Target, the bacterial hydrolase TatD: MVFDTQLKLAREFSLPVIIHSRGAWQDCFQMTKDAGIEKAVFHWYSGPIEILDKIIENGYLVSCTPALEYSRELRSVIEKTPLERILVETDSPVRYKSQHPYNAEPKHVLKTLFCLAKLKNISIINAEEITTSNAKRFFNIKKSSS
Starting binder: RPYYFLEVRANGDDALVSLDVDDDTVLIVVKKGDDIYVYLYDYDSGSLTELDPDDFDIAAILALIQ

The two are predicted to dock like this:
């Protein structure tokens, strides 16, 4: 299976991975863990809580998108996920149309942060600071100017 | 129907790109810093073969994801 081969190559080169899964959550998690992936985020995870618990236990992340405003499944997942394990991502329908840049519009990101802050009972500033810190660690963003 | 796929994003220097060559094979290009690795995956056998990057227009391939 090409997915398993991609995971093995990502592990060999120590690349962080973004996992997109719809329906095959247990198999997808198990393959990711078995490949020895160190940094994984499960994009828009809306699967069983049992698998979410395993994702968290293995140091993996989940993401929320603007769907947090309307998806009860996503809200339930995010409520049960520690804030330090959450990334804020866009839900871009154009990822298969690579001609459009991946851009989260500022208002959609802010709305997602607002929903996250309400769910976690924290300020929107704290939600932004923590999720930004999570993303910097996950993507290994070291370069500031200088 | 269930599906899953992998996306790799890093600080902009690293990438993993997969291109369907035909129904039976996938070209996988890995960029790790300045280093380039090219593989051919065969769906029928499940085998992965490393190829010489010099045989490919790497810049053109990487431009497909930009």

No one has tested these proteins for binding; the structures and the effect of every swap alike are computed by a structure prediction model.

## Step 1: F5Y with L6V

The template, meaning the best design so far, is the starting binder. On its strand 1, F5Y adds a hydroxyl to an aromatic ring, and L6V trims a greasy side chain. What should the pair do?

Almost nothing: the double swap is predicted to bind about as well as the template, which stays as it was. F5 pairs backbone to backbone with the target's H20 and lies against it; Y5 still touches H20 and hydrogen-bonds to it. L6 touches the target's F3, Q6, L7 and V17, while V6 keeps only V17. That loss might suggest a weaker binder, so the contacts don't explain the level result.

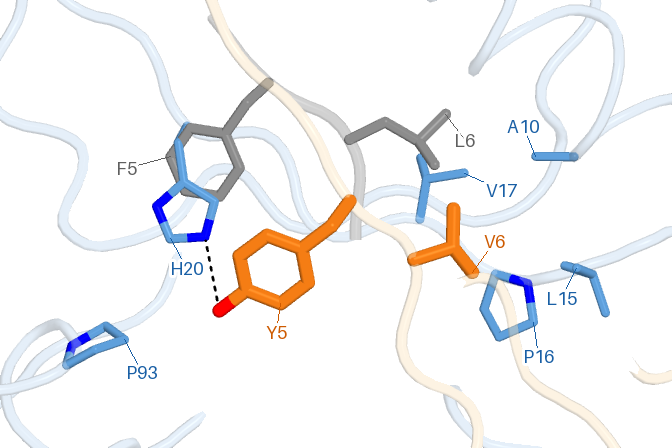
F5Y and L6V in close-up, with the old side chains gray, the new ones orange and target residues including V17 and H20 blue. Only one of the repeated predictions is pictured each time, with dashes for its possible hydrogen bonds; the text counts only contacts that most of the models share.

## Step 2: R9L with L64F

R9L replaces a charged side chain on strand 1 with a greasy one. L64F enlarges a residue on the binder's helix. Does the template gain?

No change is expected in binding, and the template stands. R9 lies against the target's I18, whereas its leucine replacement moves to the target's P101. Position 64 touches nothing on the target before or after, and the binder's L16 picks up the target's L9. Perhaps one modest contact has simply been exchanged for others.

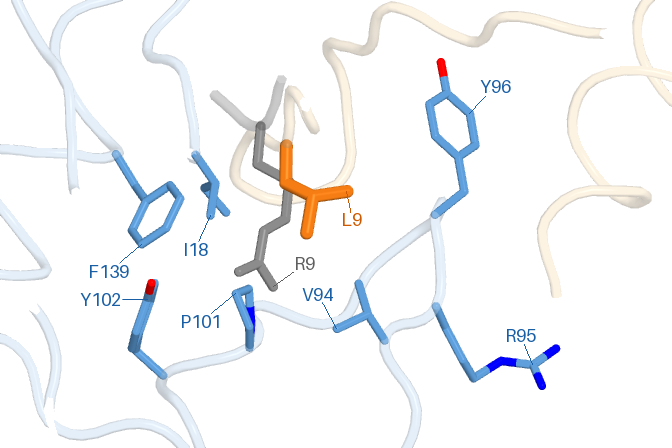
R9L in close-up, with the target's I18, P101 and F139 among the residues drawn.

## Step 3: L6A with L19T

L6A cuts the strand 1 side chain down to a single methyl group. L19T, on strand 2, puts a polar residue in place of a greasy one. Is so much lost bulk affordable?

It is: the pair is predicted to bind better, and both swaps are carried forward. A6 keeps only F3 of L6's four target neighbors, but its backbone now hydrogen-bonds to the target's Q6. Position 19 has no target contact either way. Nearby, E7 gains contact with H20, and L16 with the target's L9 and A10. A small residue at 6 may suit this surface, though L19T came along and its share is unknown.

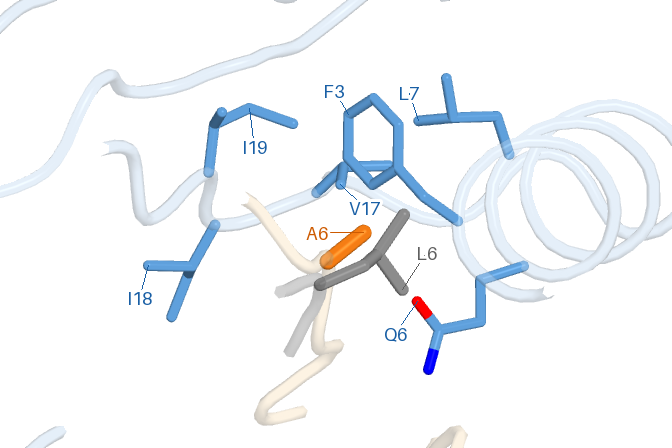
L6A in close-up, with the target's F3, Q6, L7 and V17 among the residues drawn.

## Step 4: F5Y

Here F5Y returns, alone, on a template that now has A6. Does the added hydroxyl matter?

Apparently not, as Y5 is expected to leave binding unchanged, and F5 stays. Both side chains lie against the target's H20, and both residues keep the backbone pairing with it. The two are similar aromatic rings, which probably explains why they are interchangeable here.

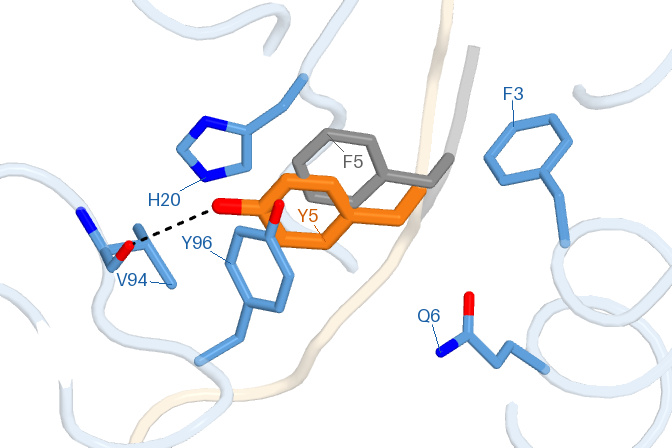
F5Y in close-up, with the target's H20, Q6 and Y96 among the residues drawn.

## Step 5: D13G with I61L

D13G removes a charged side chain from strand 2, and I61L reshapes a greasy one on the helix. Can swaps at two positions that don't touch the target change binding?

In the model they can: the pair is predicted to bind better and joins the template. Neither new residue reaches the target. The one recorded gain is N11, which now touches the target's F139. That seems a thin explanation, and nothing shows which swap matters.

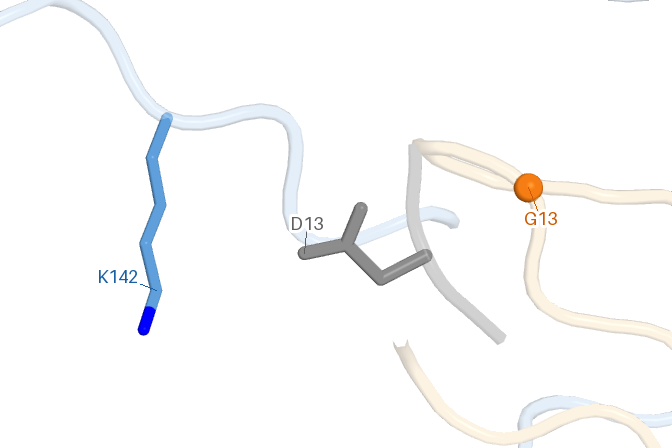
D13G in close-up, with the target's K142 drawn.

## Step 6: R9L with L16D

R9L is tried again, now beside L16D, which puts a negative charge on strand 2. How does the template take it?

Very badly. The pair is predicted to bind much worse, and neither swap is kept. In the template, R9 only grazes the target's I18 and F139, while L16 rests on Q6, L9 and A10. The model isn't sure how the variant docks, so its new contacts can't be read. A charged aspartate facing the greasy L9 and A10 is a likely culprit, but R9L may contribute.

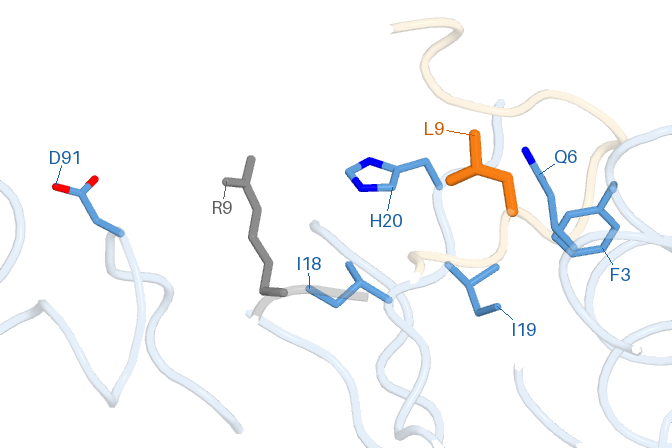
R9L in close-up, the variant laid onto the earlier design's pose, with the target's I18 and H20 among the residues drawn.

## Step 7: V8I with Q66L

V8I adds one carbon to a strand 1 side chain, and Q66L makes the binder's last residue greasy. Is a little more bulk welcome?

The pair is expected to be a much weaker binder, so the template is unchanged. V8 touches the target's L15, P16 and V17; I8 gives up P16 for A10. L66 comes only lightly near K97. Meanwhile E7 loses its side-chain contacts with I18 and H20, and L16 loses Q6. The larger side chain at 8 may crowd its neighbors, though Q66L can't be cleared.

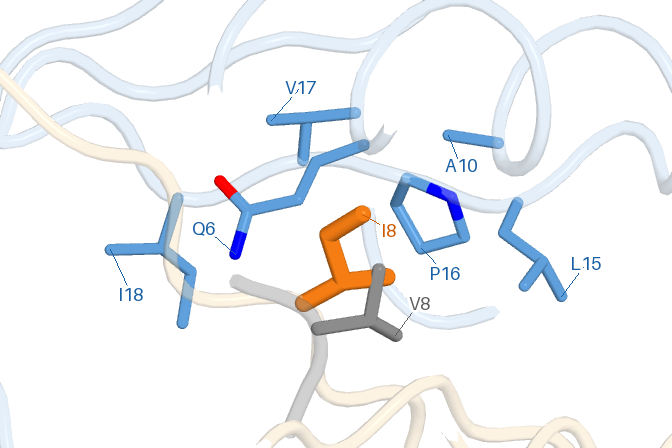
V8I in close-up, with the target's L15, P16 and V17 among the residues drawn.

## Step 8: F5N with V30R

F5N replaces an aromatic ring with a small polar group on strand 1. V30R places a long positive charge on strand 3. What follows?

A much weaker binder is predicted, and both swaps are dropped. F5 had paired with and covered the target's H20, and V30 had sat against F13. The variant's docking is too uncertain to show what replaces those contacts. Setting a charge against the greasy F13 is a plausible cause, but the loss can't be divided between the two swaps.

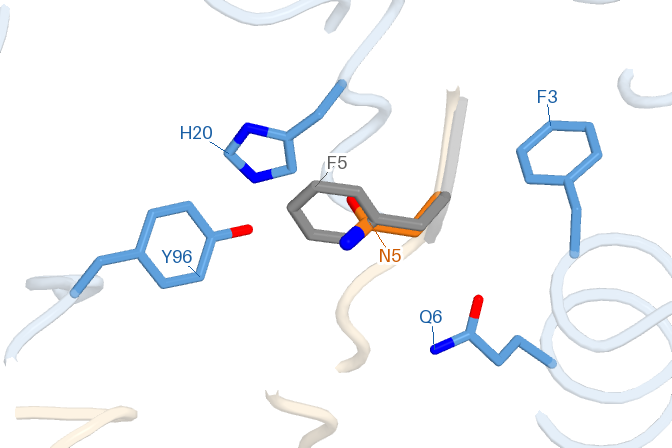
F5N in close-up, with the target's F3, Q6, H20 and Y96 drawn.

## Step 9: A10L with Y41H

A10L enlarges a residue near the end of strand 1. Y41H exchanges one aromatic ring for a smaller, more polar one on strand 4. Does the trade pay?

It is predicted to bind worse, so A10 and Y41 remain. L10 gains the target's P16 and F139. At 41, tyrosine's side chain hydrogen-bonds to the backbone of M1 and V2 and touches both, along with T5. Histidine loses those bonds and M1, and gains a hydrogen bond to T5. A6 gains Q6, but N11 loses F139 and Y39 loses F13. The missing tyrosine bonds may weigh most, though A10L is also in play.

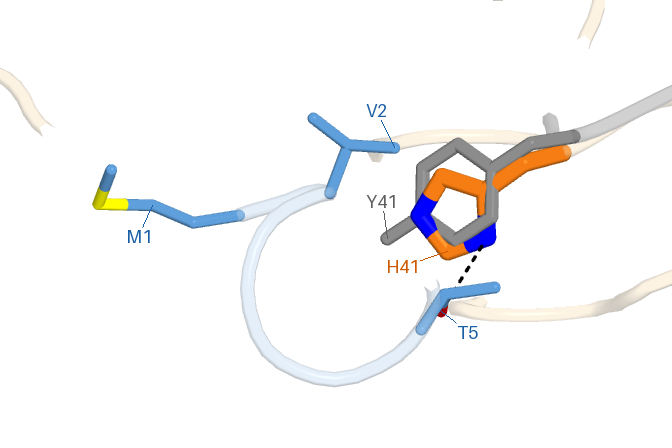
Y41H in close-up, with the target's M1, V2 and T5 drawn.

## Step 10: Y41R

Now position 41 changes alone, to a long, positively charged arginine. The target has an acidic residue, D4, close by. Can charge do tyrosine's job?

Far from it: R41 is expected to be a much weaker binder, and Y41 stays. Arginine does form a salt bridge with D4 and a hydrogen bond to T5, but the bonds to the backbone of M1 and V2 are gone, as is contact with both residues. Small gains elsewhere, such as Y43 on M1, don't rescue it. Presumably the new charge pairing doesn't repay what the aromatic ring and its hydroxyl supplied.

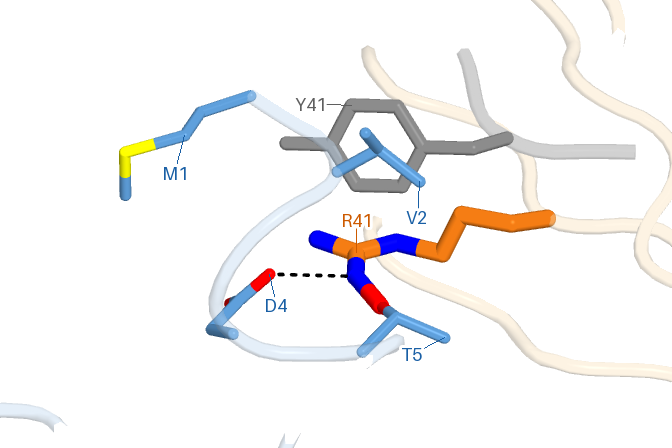
Y41R in close-up, with the target's M1, V2, D4 and T5 drawn.

## Step 11: V8A

V8A shrinks the side chain at position 8, with no other change. Is a valine's worth of contact missed?

Quite the reverse: A8 is predicted to bind much better, and it is carried forward. It keeps only L15 of the three target residues V8 touched, and D14 loses L15 too. In return, R9 gains backbone pairing with the target's P16. Less bulk at 8 may let the strand pair more fully, which would also fit the poor showing of the larger I8.

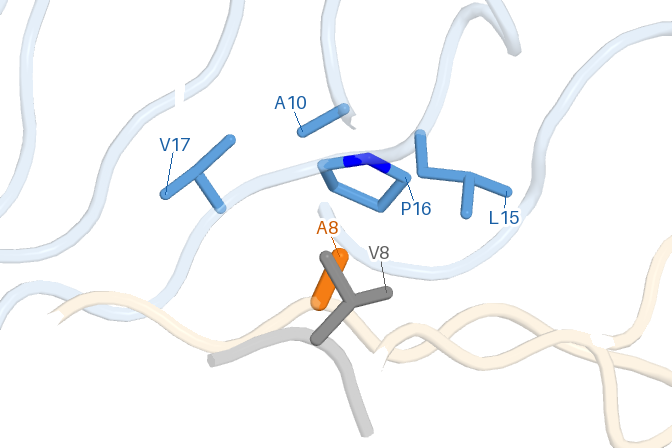
V8A in close-up, with the target's A10, L15, P16 and V17 drawn.

## Step 12: A6F with L16I

A6F puts a large ring where alanine sits, and L16I changes the shape of a greasy side chain on strand 2. Do extra contacts help?

They don't: the pair is predicted to bind much worse, and the template keeps A6 and L16. F6 retains F3 and adds the target's Q6, L7, A10, V17 and I19, but its backbone bond to Q6 disappears. I16 keeps the target's L9 and A10 and adds L15. Even N11 gains a hydrogen bond to N140. Contacts alone would suggest the opposite result; excess bulk at 6 is one possible reason.

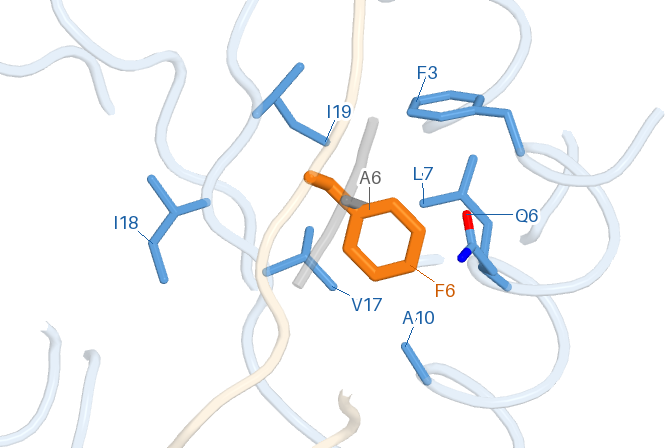
A6F in close-up, with the target's F3, Q6, L7 and V17 among the residues drawn.

## Step 13: P2S with F5L

P2S makes a loop residue small and polar, and F5L removes the ring from position 5. Is either original side chain essential?

Together they are expected to bind about as well as the template, which is kept. S2 loses P2's contact with the target's G23. L5 no longer lies against H20 but still pairs with it through the backbone, and N11 gains a hydrogen bond to N140. That surviving pairing may be what counts at position 5.

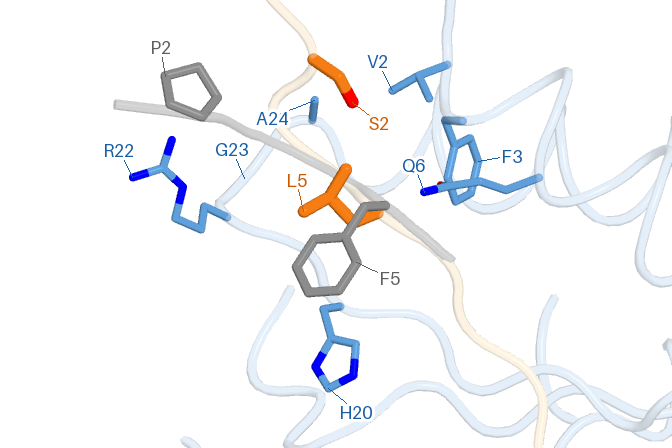
P2S and F5L in close-up, with the target's H20, R22, G23 and A24 among the residues drawn.

## Step 14: A6L with R9N

A6L restores the starting leucine, now beside A8. R9N shortens a strand 1 side chain and removes its charge. Does the old residue still fit?

The prediction is much worse binding, so A6 and R9 stay. L6 touches F3, Q6, L7, V17 and I19 and keeps the backbone bond to Q6. N9 keeps its pairing with P16 but loses I18. Since contacts mostly increase, they don't account for the drop. Bulk at 6 is again a suspect, with R9N not excluded.

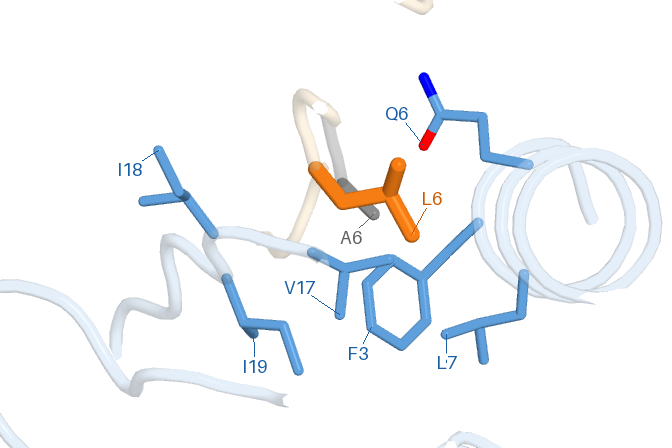
A6L in close-up, with the target's F3, Q6, L7 and V17 among the residues drawn.

## Step 15: V30I

V30I lengthens a greasy side chain on strand 3, by itself. Does the extra carbon find a use?

It finds a contact but no benefit: binding is predicted to hold level, and V30 stays. I30 still meets the target's F13 and adds L9, while Y39 lets go of F13. The gain and the loss may roughly cancel.

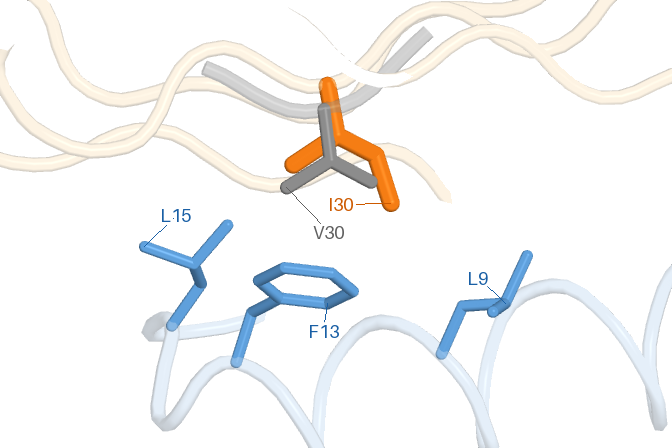
V30I in close-up, with the target's L9, F13 and L15 drawn.

## Step 16: A10L with Y37F

A10L comes back, this time with Y37F, which removes a hydroxyl on strand 4. Is this a better setting for the leucine?

The pair is again expected to be a weaker binder, and neither swap is kept. L10 stays on P16 but exchanges I141 for F139, and F37 holds on to F13 just as Y37 does. The larger change is in the backbone, where R9 loses its pairing with P16 and N11 its pairing with F139. A bulkier residue between them may disturb both, though Y37F was changed too.

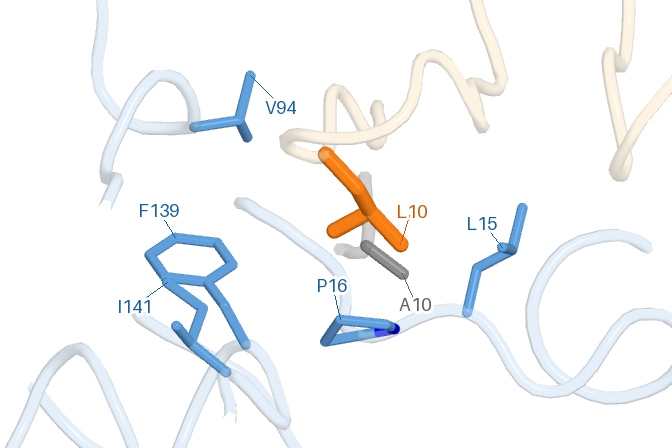
A10L in close-up, with the target's P16, F139 and I141 among the residues drawn.

## Step 17: L16F with K32L

L16F brings an aromatic ring to strand 2, and K32L swaps a charged side chain on strand 3 for a greasy one. Would a greasier face do better?

A much weaker binder is predicted, and the template is unchanged. F16 loses the target's L9, keeps A10 and adds Q6. K32's side chain hydrogen-bonds to the backbone of F13; L32 touches F13 but cannot make that bond. Y37 and Y39 also lose F13. The lost bond is a reasonable suspect, with L16F sharing the blame.

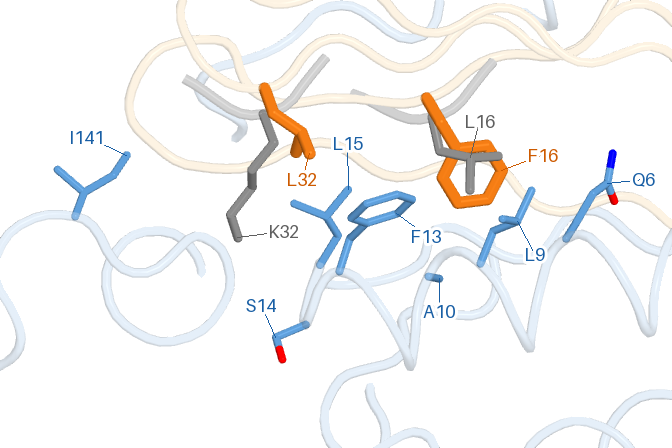
L16F and K32L in close-up, with the target's Q6, L9, A10 and F13 among the residues drawn.

## Step 18: E7D with Y41K

E7D shortens an acidic side chain on strand 1 and keeps its charge. Y41K tries the other long, positive residue at 41. Does lysine manage better?

The pair is predicted to bind worse, so E7 and Y41 are retained. D7 still pairs with I18 and hydrogen-bonds to H20, but its side chain no longer rests on I18. K41 bonds to T5 and touches V2, yet it loses M1 and the bonds to the backbone of M1 and V2. As with histidine and arginine, tyrosine's contacts are not replaced, though E7D may add to the loss.

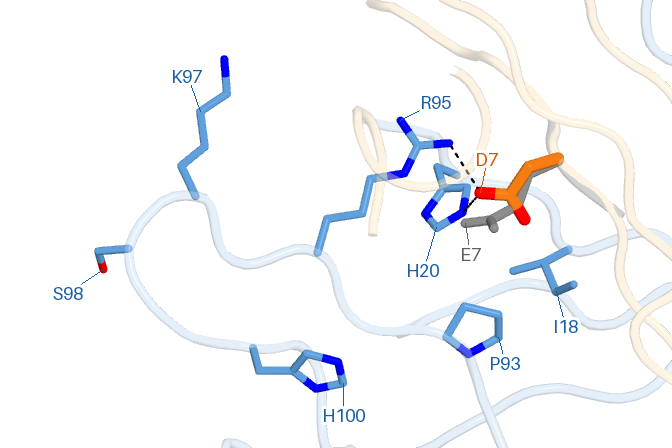
E7D in close-up, with the target's I18 and H20 among the residues drawn.

## Step 19: T19W with I28F

T19W puts a large ring on strand 2, and I28F puts another on strand 3. Can two aromatics widen the interface?

They widen it, yet the pair is expected to be a weaker binder, and the template stands. F28 keeps the target's L9 and adds V2, T5 and Q6, while W19 touches nothing. P2 and A6 gain a contact each; V26 loses V2. Such small losses don't explain the outcome.

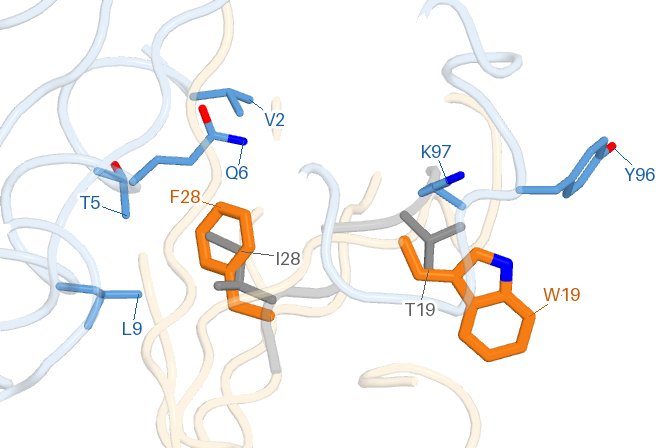
T19W and I28F in close-up, with the target's V2, T5, Q6 and L9 among the residues drawn.

## What this target wants from a binder

The best design is the starting binder plus L6A, L19T, D13G, I61L and V8A, and it is predicted to bind much better than the start.

Final binder: RPYYFAEARANGGDALVSTDVDDDTVLIVVKKGDDIYVYLYDYDSGSLTELDPDDFDIAALLALIQ

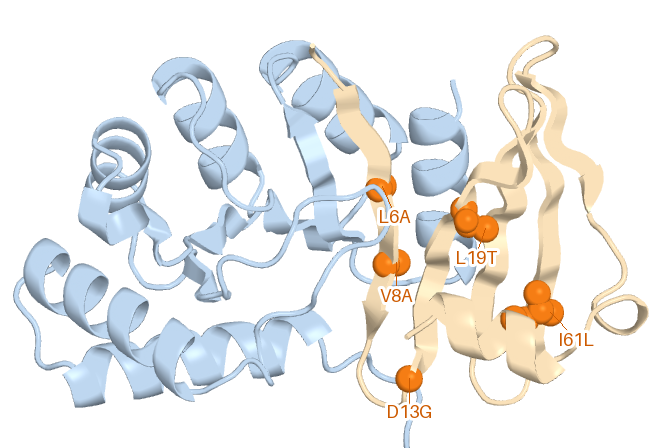
The whole final complex, target pale blue and binder pale orange, with the side chains that differ from the start shown as orange spheres.

The predictions favor a slim strand 1 that pairs by backbone with the target's strand around I18, H20 and R22. Position 8 gives the clearest lesson: alanine alone helps greatly, and the larger isoleucine, tested with Q66L, does badly. Position 6 also seems to want alanine, since leucine and phenylalanine fare much worse there, though always with a partner swap. Position 10 probably prefers to stay small as well. Position 5 is tolerant: phenylalanine and tyrosine are equivalent, and leucine appears acceptable.

On strand 4, Y41 should stay. Its ring and hydroxyl serve the target's M1 and V2, and arginine alone is much worse, salt bridge or not. Around the target's L9, A10 and F13, the predictions favor greasy side chains at 16 and 28, either valine or isoleucine at 30, and a lysine at 32 that can bond to F13's backbone. Charge at 16 or 30 looks risky, though neither was tested alone.

Above all, avoid judging a swap by how much it touches. Several larger side chains gained contacts here and were still predicted to bind worse.